The surface this binder covers is mostly helical, greasy at its centre and charged at its rim. It belongs to an HTH hxlR-type domain-containing protein from Bacteria, a member of a family of DNA-binding transcription regulators.

Target sequence: MFEHMSYEEFKHYAGQEESCCISSCMVMKTLQLLGGKWRLLVLYQLAKRPSYRFGELRRSIPNITNTMLTNTLRELEEAGLVHREQFNEIPPHVEYSITDMGKDLFPVFFEMARWGSRYFSES

In the modelled complex, two helical stretches of the target supply most of the site. One offers Y44, A47 and K48, with R49 and P50 in the loop just after. The other runs from K103 to R114 and presents the aromatic residues F106, F109 and F110 beside P107, A113 and the acidic E111. I98, on a strand, lies at the edge. The patch therefore offers bulky hydrophobic surface, several positive charges and one negative charge.

The binder is a nanobody, a single antibody domain that reaches its target mainly through three loops, CDR1, CDR2 and CDR3. Residues are numbered sequentially along each chain.

Starting binder: QVQLVESGGGLVQAGGSLRLSCAASGSISKFFIVGWYRQAPGKERELVAAIFIWFDITYYADSVKGRFTISRDNAKNTVYLQMNSLKPEDTAVYYCAASKDFDEFDYWGQGTQVTVSS

This is the structural model for those sequences.
């Protein structure tokens, strides 16, 4: 819907009683998927490398605790944004990576960053 | 201290093709995203295409979708912009840009001129 819509077209569309609910639900659903203090930060870190071990990821995110990271990774895995792979070796280890669904969010994040840099940049 | 150097610009007739290269003096795998901007005379600089280095997700401005393709070769530390079906309105200076995260592009090349004649 919004891929090729101008702001004026969006204003007209969003002003329609029926269309307002549909647009709000999709945007709100996406924000809810990414909500909370840690989900976006974890996804951002995961995008920097093909995969991470738990300890590597924890050290990359300031002030995150083991419990917070564990819960965030579980939520992201349940949402289909993160893949957890266990490797059979001794001792076994686990790696986390972004799924194709998770990768598809990054053009959205890029547009958000471009918007932010226009209005929030410091010289 | 990575430097970006563009090449491959020049004069071409409408409907023709050019391939721009952006060579990095160091590893491009340290960048999160690399992109191409262009600036026509009297106009603002605009993003044309970008590529997320680690997972090959690409972004294109609507004006170039289907005509331009961004790609990379990590072994050569180079990002390419293949420009097909060129139009006079594609005439601009094309800049390679890169960032180590989602923030502003902090690394810029000097630009290469592309001129498309009718």
């Amino acid at each position: 819907m919004f891929e090729h819509m101008s702001y004026e077209e969006f204003k007209h569309y969003a002003g329609q009683e029926e269309s307002c609910c549909i647009s709000s639900c999709m945007v709100m659903k996406t924000l809810q998927l990414l909500g909370g203090k840690w989900r976006l930060l974890v996804l951002y870190q995961l995008a920097k490398r093909p995969s991470y071990r738990f300890g590597e990821l924890r050290r990359s995110i300031p002030n995150i605790t083991n419990t917070m990271l564990t819960n965030t990774l579980r939520e992201l895995e349940e949402a289909g944004l993160v893949h957890r792979e266990q490797f059979n070796e001794i001792p076994p280890h686990v790696e986390y990576s972004i799924t194709d669904m998770g990768k598809d969010l990054f053009p959205v994040f890029f547009e958000m960053a471009r918007w932010g840099s226009r209005y929030f940049s410091e010289s | 201290q990575v430097q970006l150097v563009e090449s491959g610009g020049g004069l071409v007739q409408a409907g023709g093709s050019l391939r721009l290269s952006c060579a990095a003096s160091g590893s491009i795998s340290k960048f999160f995203i690399v992109g191409w901007y262009r600036q026509a005379p009297g106009k603002e600089r605009e993003l044309v295409a970008a590529i997320f280095i680690w997972f090959d997700i690409t972004y294109y401005a609507d004006s170039v979708k289907g005509r331009f393709t961004i790609s990379r070769d990590n072994a050569k530390n180079t990002v390419y912009l293949q420009m097909n079906s060129l139009k006079p309105e594609d005439t601009a200076v094309y800049y390679c840009a890169a960032s180590k995260d989602f923030d502003e592009f902090d690394y810029w090349g000097q630009g290469t001129q592309v001129t498309v004649s009718s």

Every structure and every effect on binding described here is a plausible estimate from a prediction model; none has been measured. For this starting binder, the model does not settle on a trustworthy placement against the target. It is the first working design, and each mutant is compared with whichever working design stands at the time.

## F52L with D101M

Entry F52L with D101M — effect: predicted to be unfavorable for binding. The working design stays as it is. F52 lies in CDR2 of the binder and D101 in CDR3. The first replacement exchanges an aromatic ring for a smaller aliphatic chain; the second removes a negative charge and puts in a flexible, hydrophobic side chain. Neither the old nor the new residues have a reliable position on the target, so contacts cannot explain the drop. Because the two changes arrive together, the loss cannot be assigned to either one.

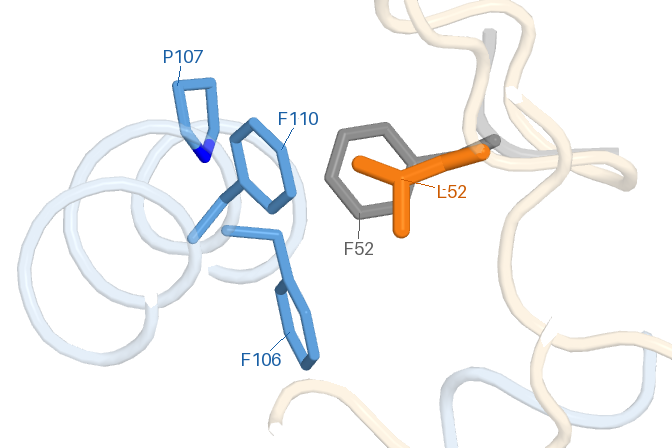
Binder replacement F52L near target residues F106, P107 and F110, with the old side chain in gray, the new one in orange and the target in blue. These views use one predicted model apiece and draw its polar contacts as dashes; some don't hold up in repeat predictions, and the text doesn't count them.

## F52V with F55L

If F52V and F55L are introduced into the binder together, binding to the target is predicted to weaken. Neither is kept. Both positions are in CDR2, and both lose an aromatic ring: F52 becomes the short, branched valine, and F55 becomes leucine. The placement is again too uncertain for contacts to be compared. A plausible inference is that the pair gives up too much hydrophobic bulk, but the mutant does not show which position matters more.

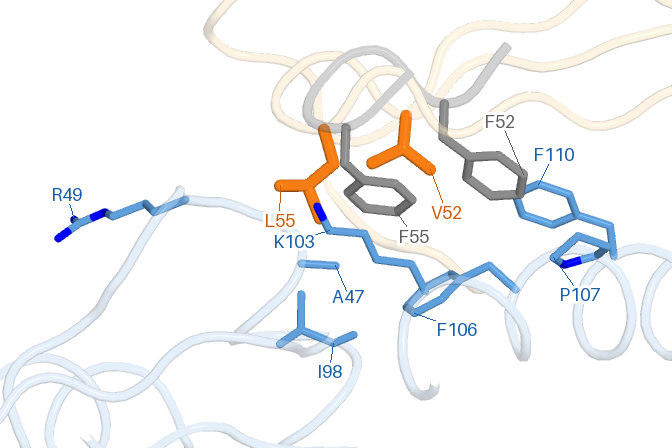
Binder replacements F52V and F55L near target residues A47, R49, I98, K103, F106, P107 and F110.

## D101N

Here's what D101N does to this binder: it is predicted to leave affinity about unchanged. The working design is retained. The replacement in CDR3 is conservative in size, turning a negatively charged carboxylate into a neutral amide. With no dependable pose before or after, there is no contact to credit or blame. The result suggests only that the charge at binder position 101 is not critical in this setting.

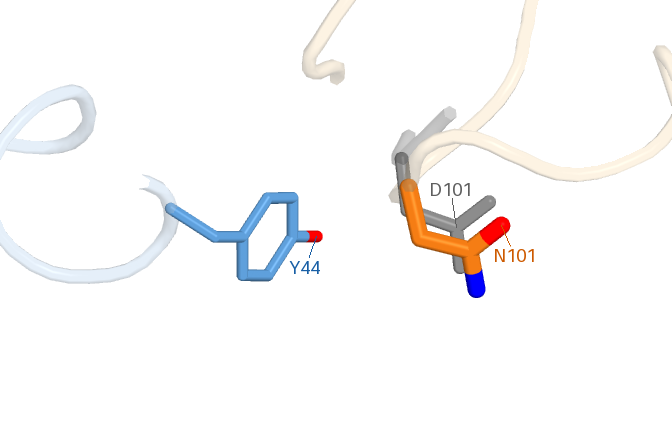
Binder replacement D101N in CDR3, with the target's Y44 nearby.

## F105R

The affinity conferred by F105R is predicted to trail that of the working design, so F105 stays. This CDR3 replacement is drastic: a hydrophobic aromatic ring gives way to a long, positively charged chain. The model gives no reliable contacts for either residue. The likely difficulty is the loss of greasy surface in exchange for a charge, on a binder facing a target patch that already carries several positive residues.

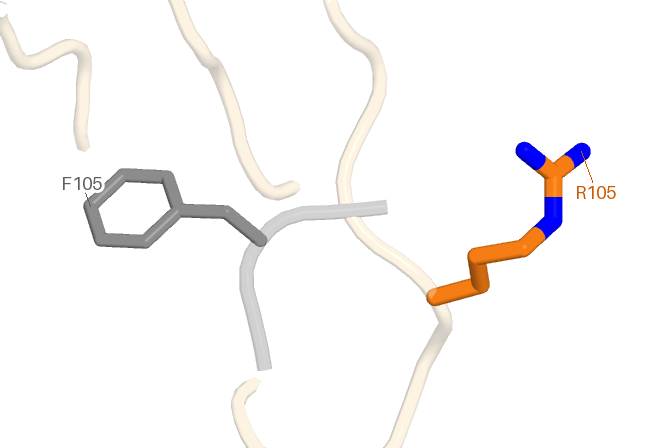
Binder replacement F105R in CDR3, where no target residue lies close enough to be drawn.

## W54N

Entry W54N — effect: predicted to be favorable for binding. N54 is carried forward into the working design. The position is in CDR2, where a large aromatic tryptophan becomes a small, polar asparagine. The tryptophan has no trustworthy placement, but in the mutant the asparagine side chain is modelled hydrogen-bonding to the backbone of the target's A47 and K48. A compact amide is well suited to such polar backbone groups, which offers a reasonable explanation for the gain. The old contacts remain unknown, so the comparison is one-sided.

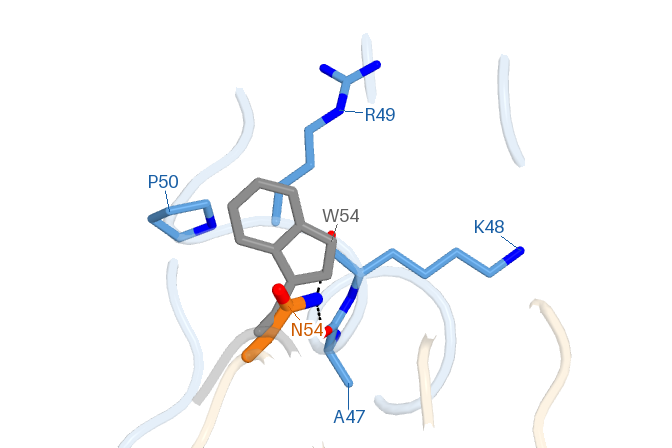
Binder replacement W54N near target residues A47, K48, R49 and P50.

## F52I

If F52I is introduced into the binder, binding to the target is predicted to weaken by a large margin. F52 stays in the working design. With N54 in place, the CDR2 phenylalanine can be located: it rests against the target's F106, P107 and F110. After the switch to isoleucine, the model loses its confident placement altogether. Isoleucine is hydrophobic too, so greasiness alone does not seem to be enough. The inference is that the broad, flat ring suits this aromatic patch better than a smaller branched chain.

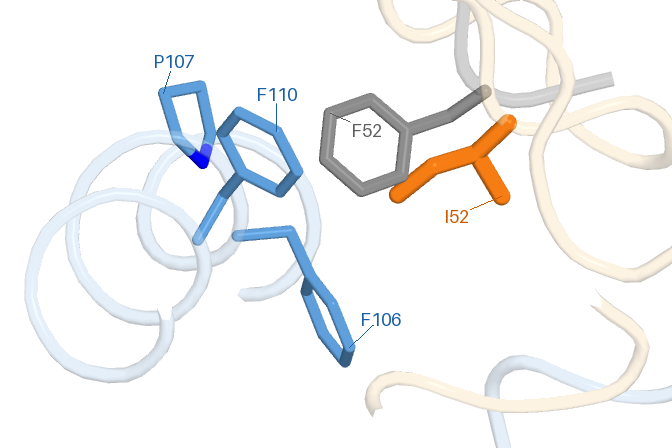
Binder replacement F52I near target residues F106, P107 and F110.

## F102L

Here's what F102L does to this binder: it is predicted to raise affinity. L102 enters the working design. In CDR3, the phenylalanine lies against the target's Y44, F106, F109 and F110, whereas the leucine keeps only F109 and F110. Elsewhere, the binder's F52 also gives up its contact with F110. Contacts are lost and none are gained, so they do not account for the improvement. What can be said is that a smaller hydrophobic side chain is acceptable here, and that a longer set of contacts need not mean a better prediction.

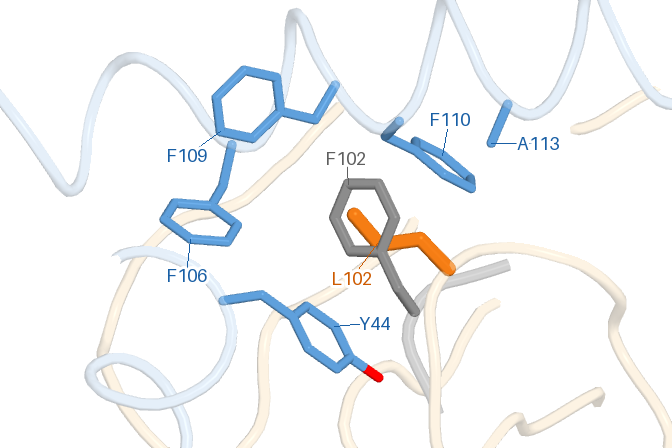
Binder replacement F102L near target residues Y44, F106, F109, F110 and A113.

## F55I

The affinity conferred by F55I is predicted to exceed that of the working design by a wide margin. I55 is carried forward. The old phenylalanine in CDR2 touches the target's A47, K103 and F106, and the isoleucine touches the same three residues with less bulk. At the same time, the binder's F52 regains its contact with the target's F110. A smaller hydrophobic side chain may fit this spot more comfortably, although the modest change in contacts does not fully explain so large an effect.

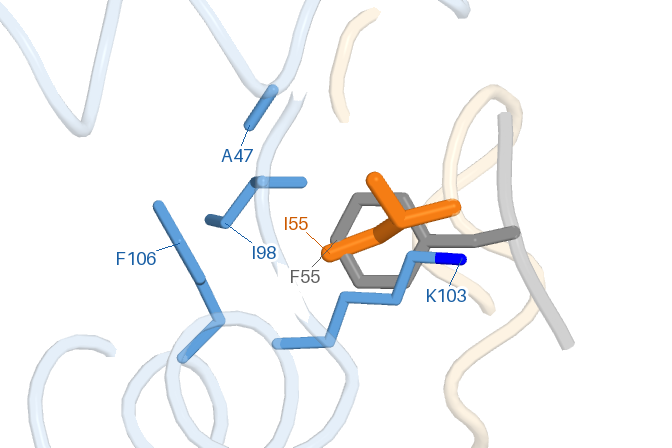
Binder replacement F55I near target residues A47, I98, K103 and F106.

## I57V

Entry I57V — effect: predicted to be neutral for binding. The working design keeps I57. Isoleucine and valine are both branched and hydrophobic, and valine is shorter by a single carbon. Either one, at this CDR2 position, rests on the target's K103 and P107. With the character and the contacts both preserved, an unchanged result is what simple chemistry would suggest.

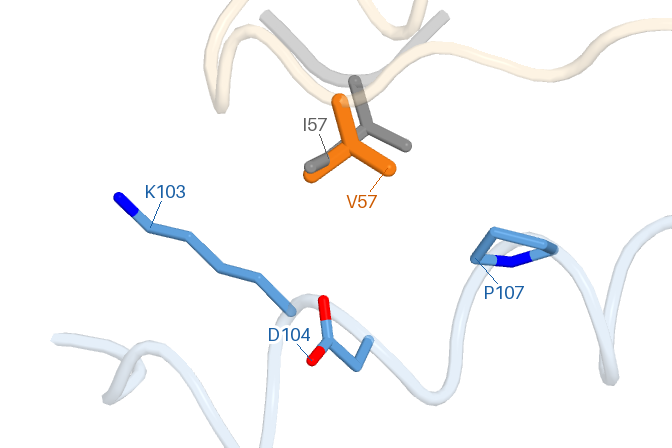
Binder replacement I57V near target residues K103, D104 and P107.

## E104P

If E104P is introduced into the binder, binding to the target is predicted to stay about the same, and E104 is retained. The CDR3 glutamate only grazes the target's S117. Proline, uncharged and more rigid, makes fuller contact with that serine, while the binder's L102 picks up the target's F106. These additions bring no predicted benefit. S117 is a small polar residue, so it probably offers proline little hydrophobic surface to work with.

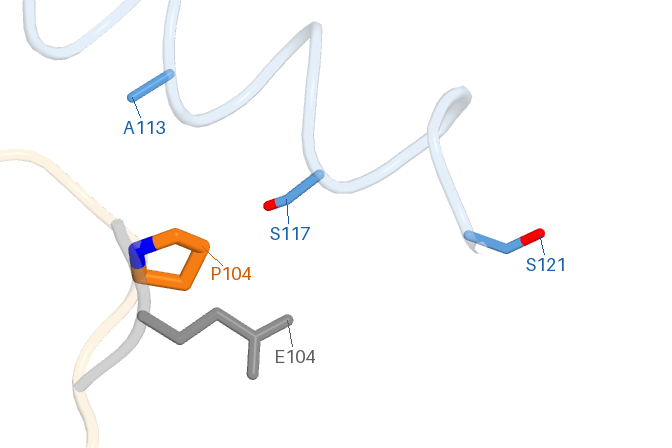
Binder replacement E104P near target residues A113, S117 and S121.

## I57V with T58P

Here's what I57V and T58P do together to this binder: they are predicted to raise affinity. Both are carried forward. V57 rests on the target's K103 and P107, just as I57 does. Next to it in CDR2, T58 has no stable partner on the target, while P58 lightly grazes P107. The binder's N54 also gains contact with the target's R49, but F52 loses P107. Since I57V alone, on the same working design, is predicted to be neutral, the gain seems to depend on T58P, either by itself or in combination with V57. Proline's rigidity may help to hold the loop, though the contacts do not prove it.

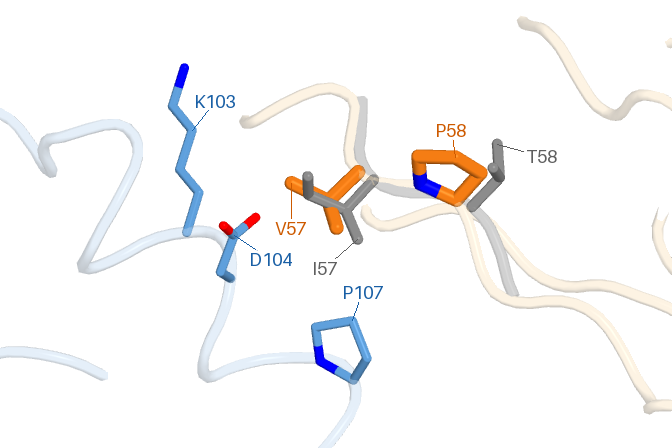
Binder replacements I57V and T58P near target residues K103, D104 and P107.

## P58L with Y59R

The affinity conferred by P58L with Y59R is predicted to trail that of the working design. P58 and Y59 both remain. Y59, at the end of CDR2, lies against the target's P107, F110 and E111 and hydrogen-bonds with E111 and R114. R59 instead forms a salt bridge with E111, which is sensible pairing of opposite charges, but its hydrophobic contacts disappear. L58 loses the slight touch on P107, and the binder's framework residue L47 comes away from R114. One new charge pair apparently does not repay these losses, and the shares of the two replacements cannot be separated.

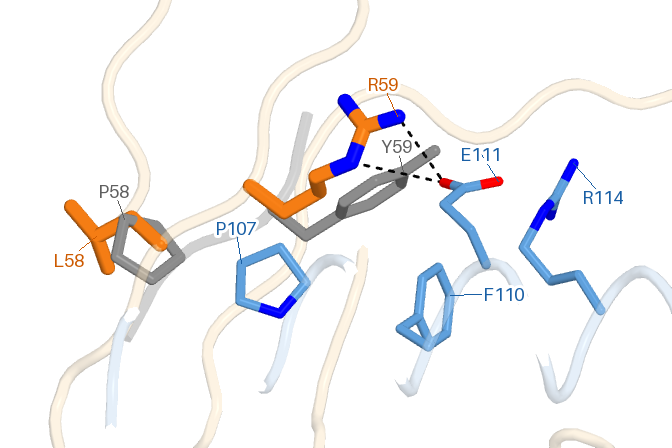
Binder replacements P58L and Y59R near target residues P107, F110, E111 and R114.

## K30N

Entry K30N — effect: predicted to be neutral for binding. The working design keeps K30. This CDR1 replacement removes a positive charge and shortens the side chain. Neither the lysine nor the asparagine has a lasting contact with the target, so the position appears to sit outside the working interface, and its chemistry matters little to the prediction.

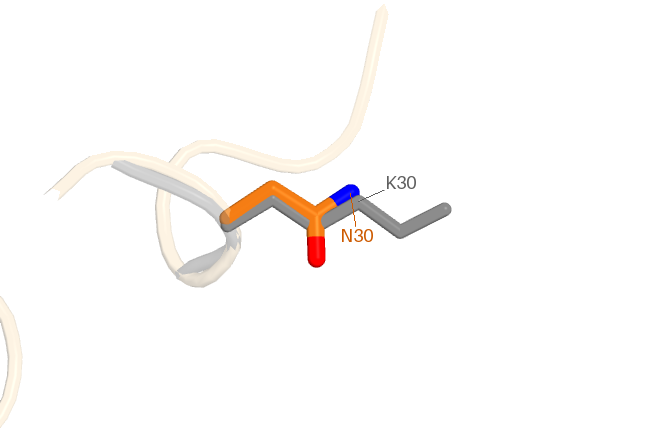
Binder replacement K30N in CDR1, where no target residue lies close enough to be drawn.

## N54E

If N54E is introduced into the binder, binding to the target is predicted to stay about the same. N54 is kept. Its side chain hydrogen-bonds to the backbone of the target's K48 and also rests on K48 and R49. Glutamate loses that hydrogen bond but spreads over A47, K48, R49 and P50, and the binder's F52 regains P107. A negative charge beside a lysine and an arginine is favorable in principle, which may offset the lost bond.

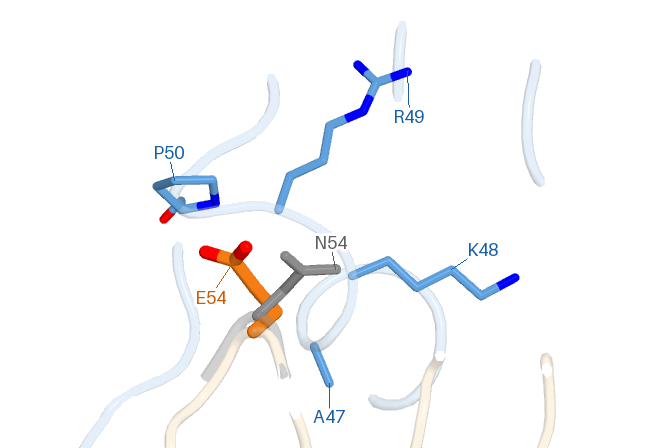
Binder replacement N54E near target residues A47, K48, R49 and P50.

## D101N in the improved binder

Here's what D101N does to this binder in its present form: it is predicted to keep affinity about unchanged, and D101 stays. The replacement now has a modelled pose to be judged in. Aspartate and asparagine alike make only marginal contact with the target's Y44. F52 of the binder gains P107, with no predicted benefit. A residue at the fringe of the interface can probably lose its charge at little cost.

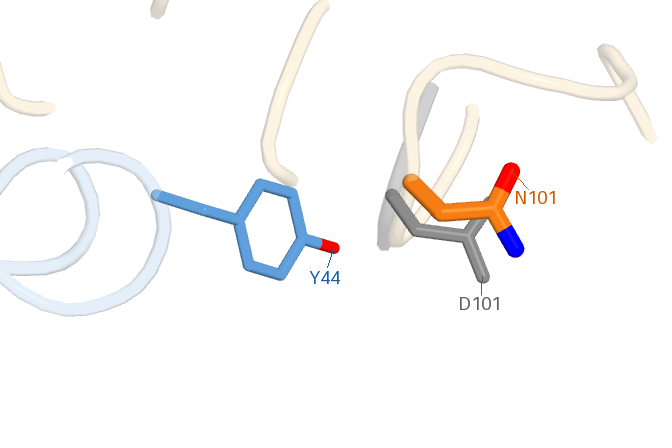
Binder replacement D101N in the improved binder, near the target's Y44.

## Y59I

The affinity conferred by Y59I is predicted to equal, more or less, that of the working design, which keeps Y59. Isoleucine still covers the target's P107 and F110 but gives up the contact with E111 and the hydrogen bonds to E111 and R114. The binder's L47 also loses R114. The retained hydrophobic contact probably matters more here than the polar ones, since losing the latter carries no clear predicted penalty.

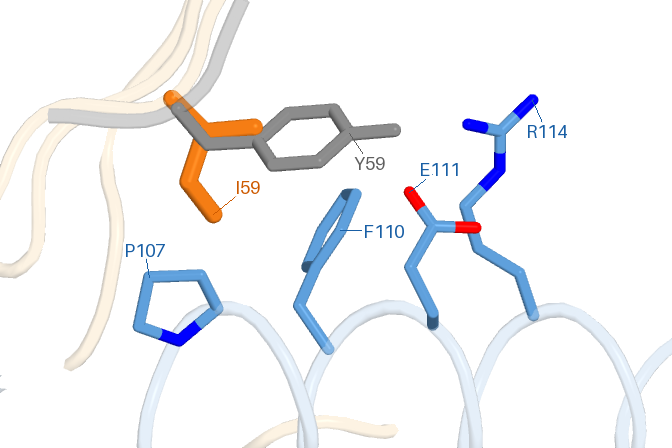
Binder replacement Y59I near target residues P107, F110, E111 and R114.

## The best binder and what this target wants

The best design overall is the working design that combines W54N, F102L, F55I, I57V and T58P. It is predicted to bind far better than the starting binder, although the model's confidence in its interface is only moderate.

Final binder: QVQLVESGGGLVQAGGSLRLSCAASGSISKFFIVGWYRQAPGKERELVAAIFINIDVPYYADSVKGRFTISRDNAKNTVYLQMNSLKPEDTAVYYCAASKDLDEFDYWGQGTQVTVSS

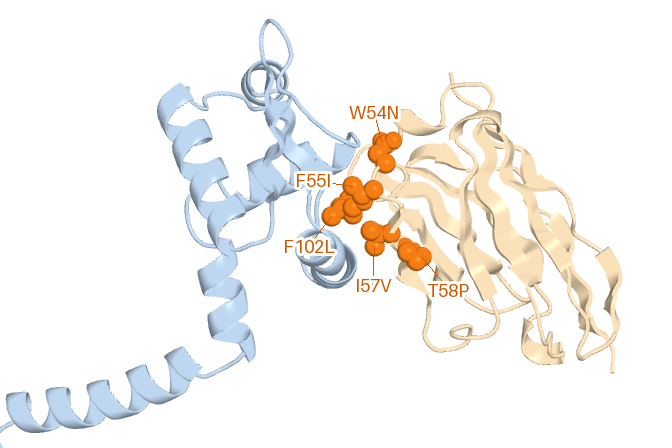
The whole final complex, with the target in pale blue, the binder in pale orange and the side chains that differ from the starting binder shown as orange spheres.

The predictions favor a binder that covers the target's F106, P107 and F110 with hydrophobic side chains, mainly from CDR2. Binder position 52 is the most demanding. It favors phenylalanine: isoleucine alone is predicted to be much worse, and leucine and valine also fare worse, though each was paired with another change. Position 55 favors isoleucine over phenylalanine; leucine remains unresolved, having appeared only alongside F52V. Position 57 accepts isoleucine or valine against K103 and P107, and proline at 58 looks helpful beside V57.

At position 54, near the target's K48 and R49, a polar side chain is favored over tryptophan, with asparagine and glutamate about equal. Position 59 tolerates tyrosine or isoleucine, while arginine looks doubtful, having been tried only with P58L. In CDR3, leucine is favored over phenylalanine at 102, and phenylalanine over arginine at 105, where it rests on F110 in the final model. F32 and I33 in CDR1 and L47 in the framework add further hydrophobic contact, but no replacement tests them.

The predictions advise against trimming the ring at 52 or placing a positive charge at 105. They also give little reason to expect gains from positions 30, 101 and 104, where the replacements tried make no clear difference.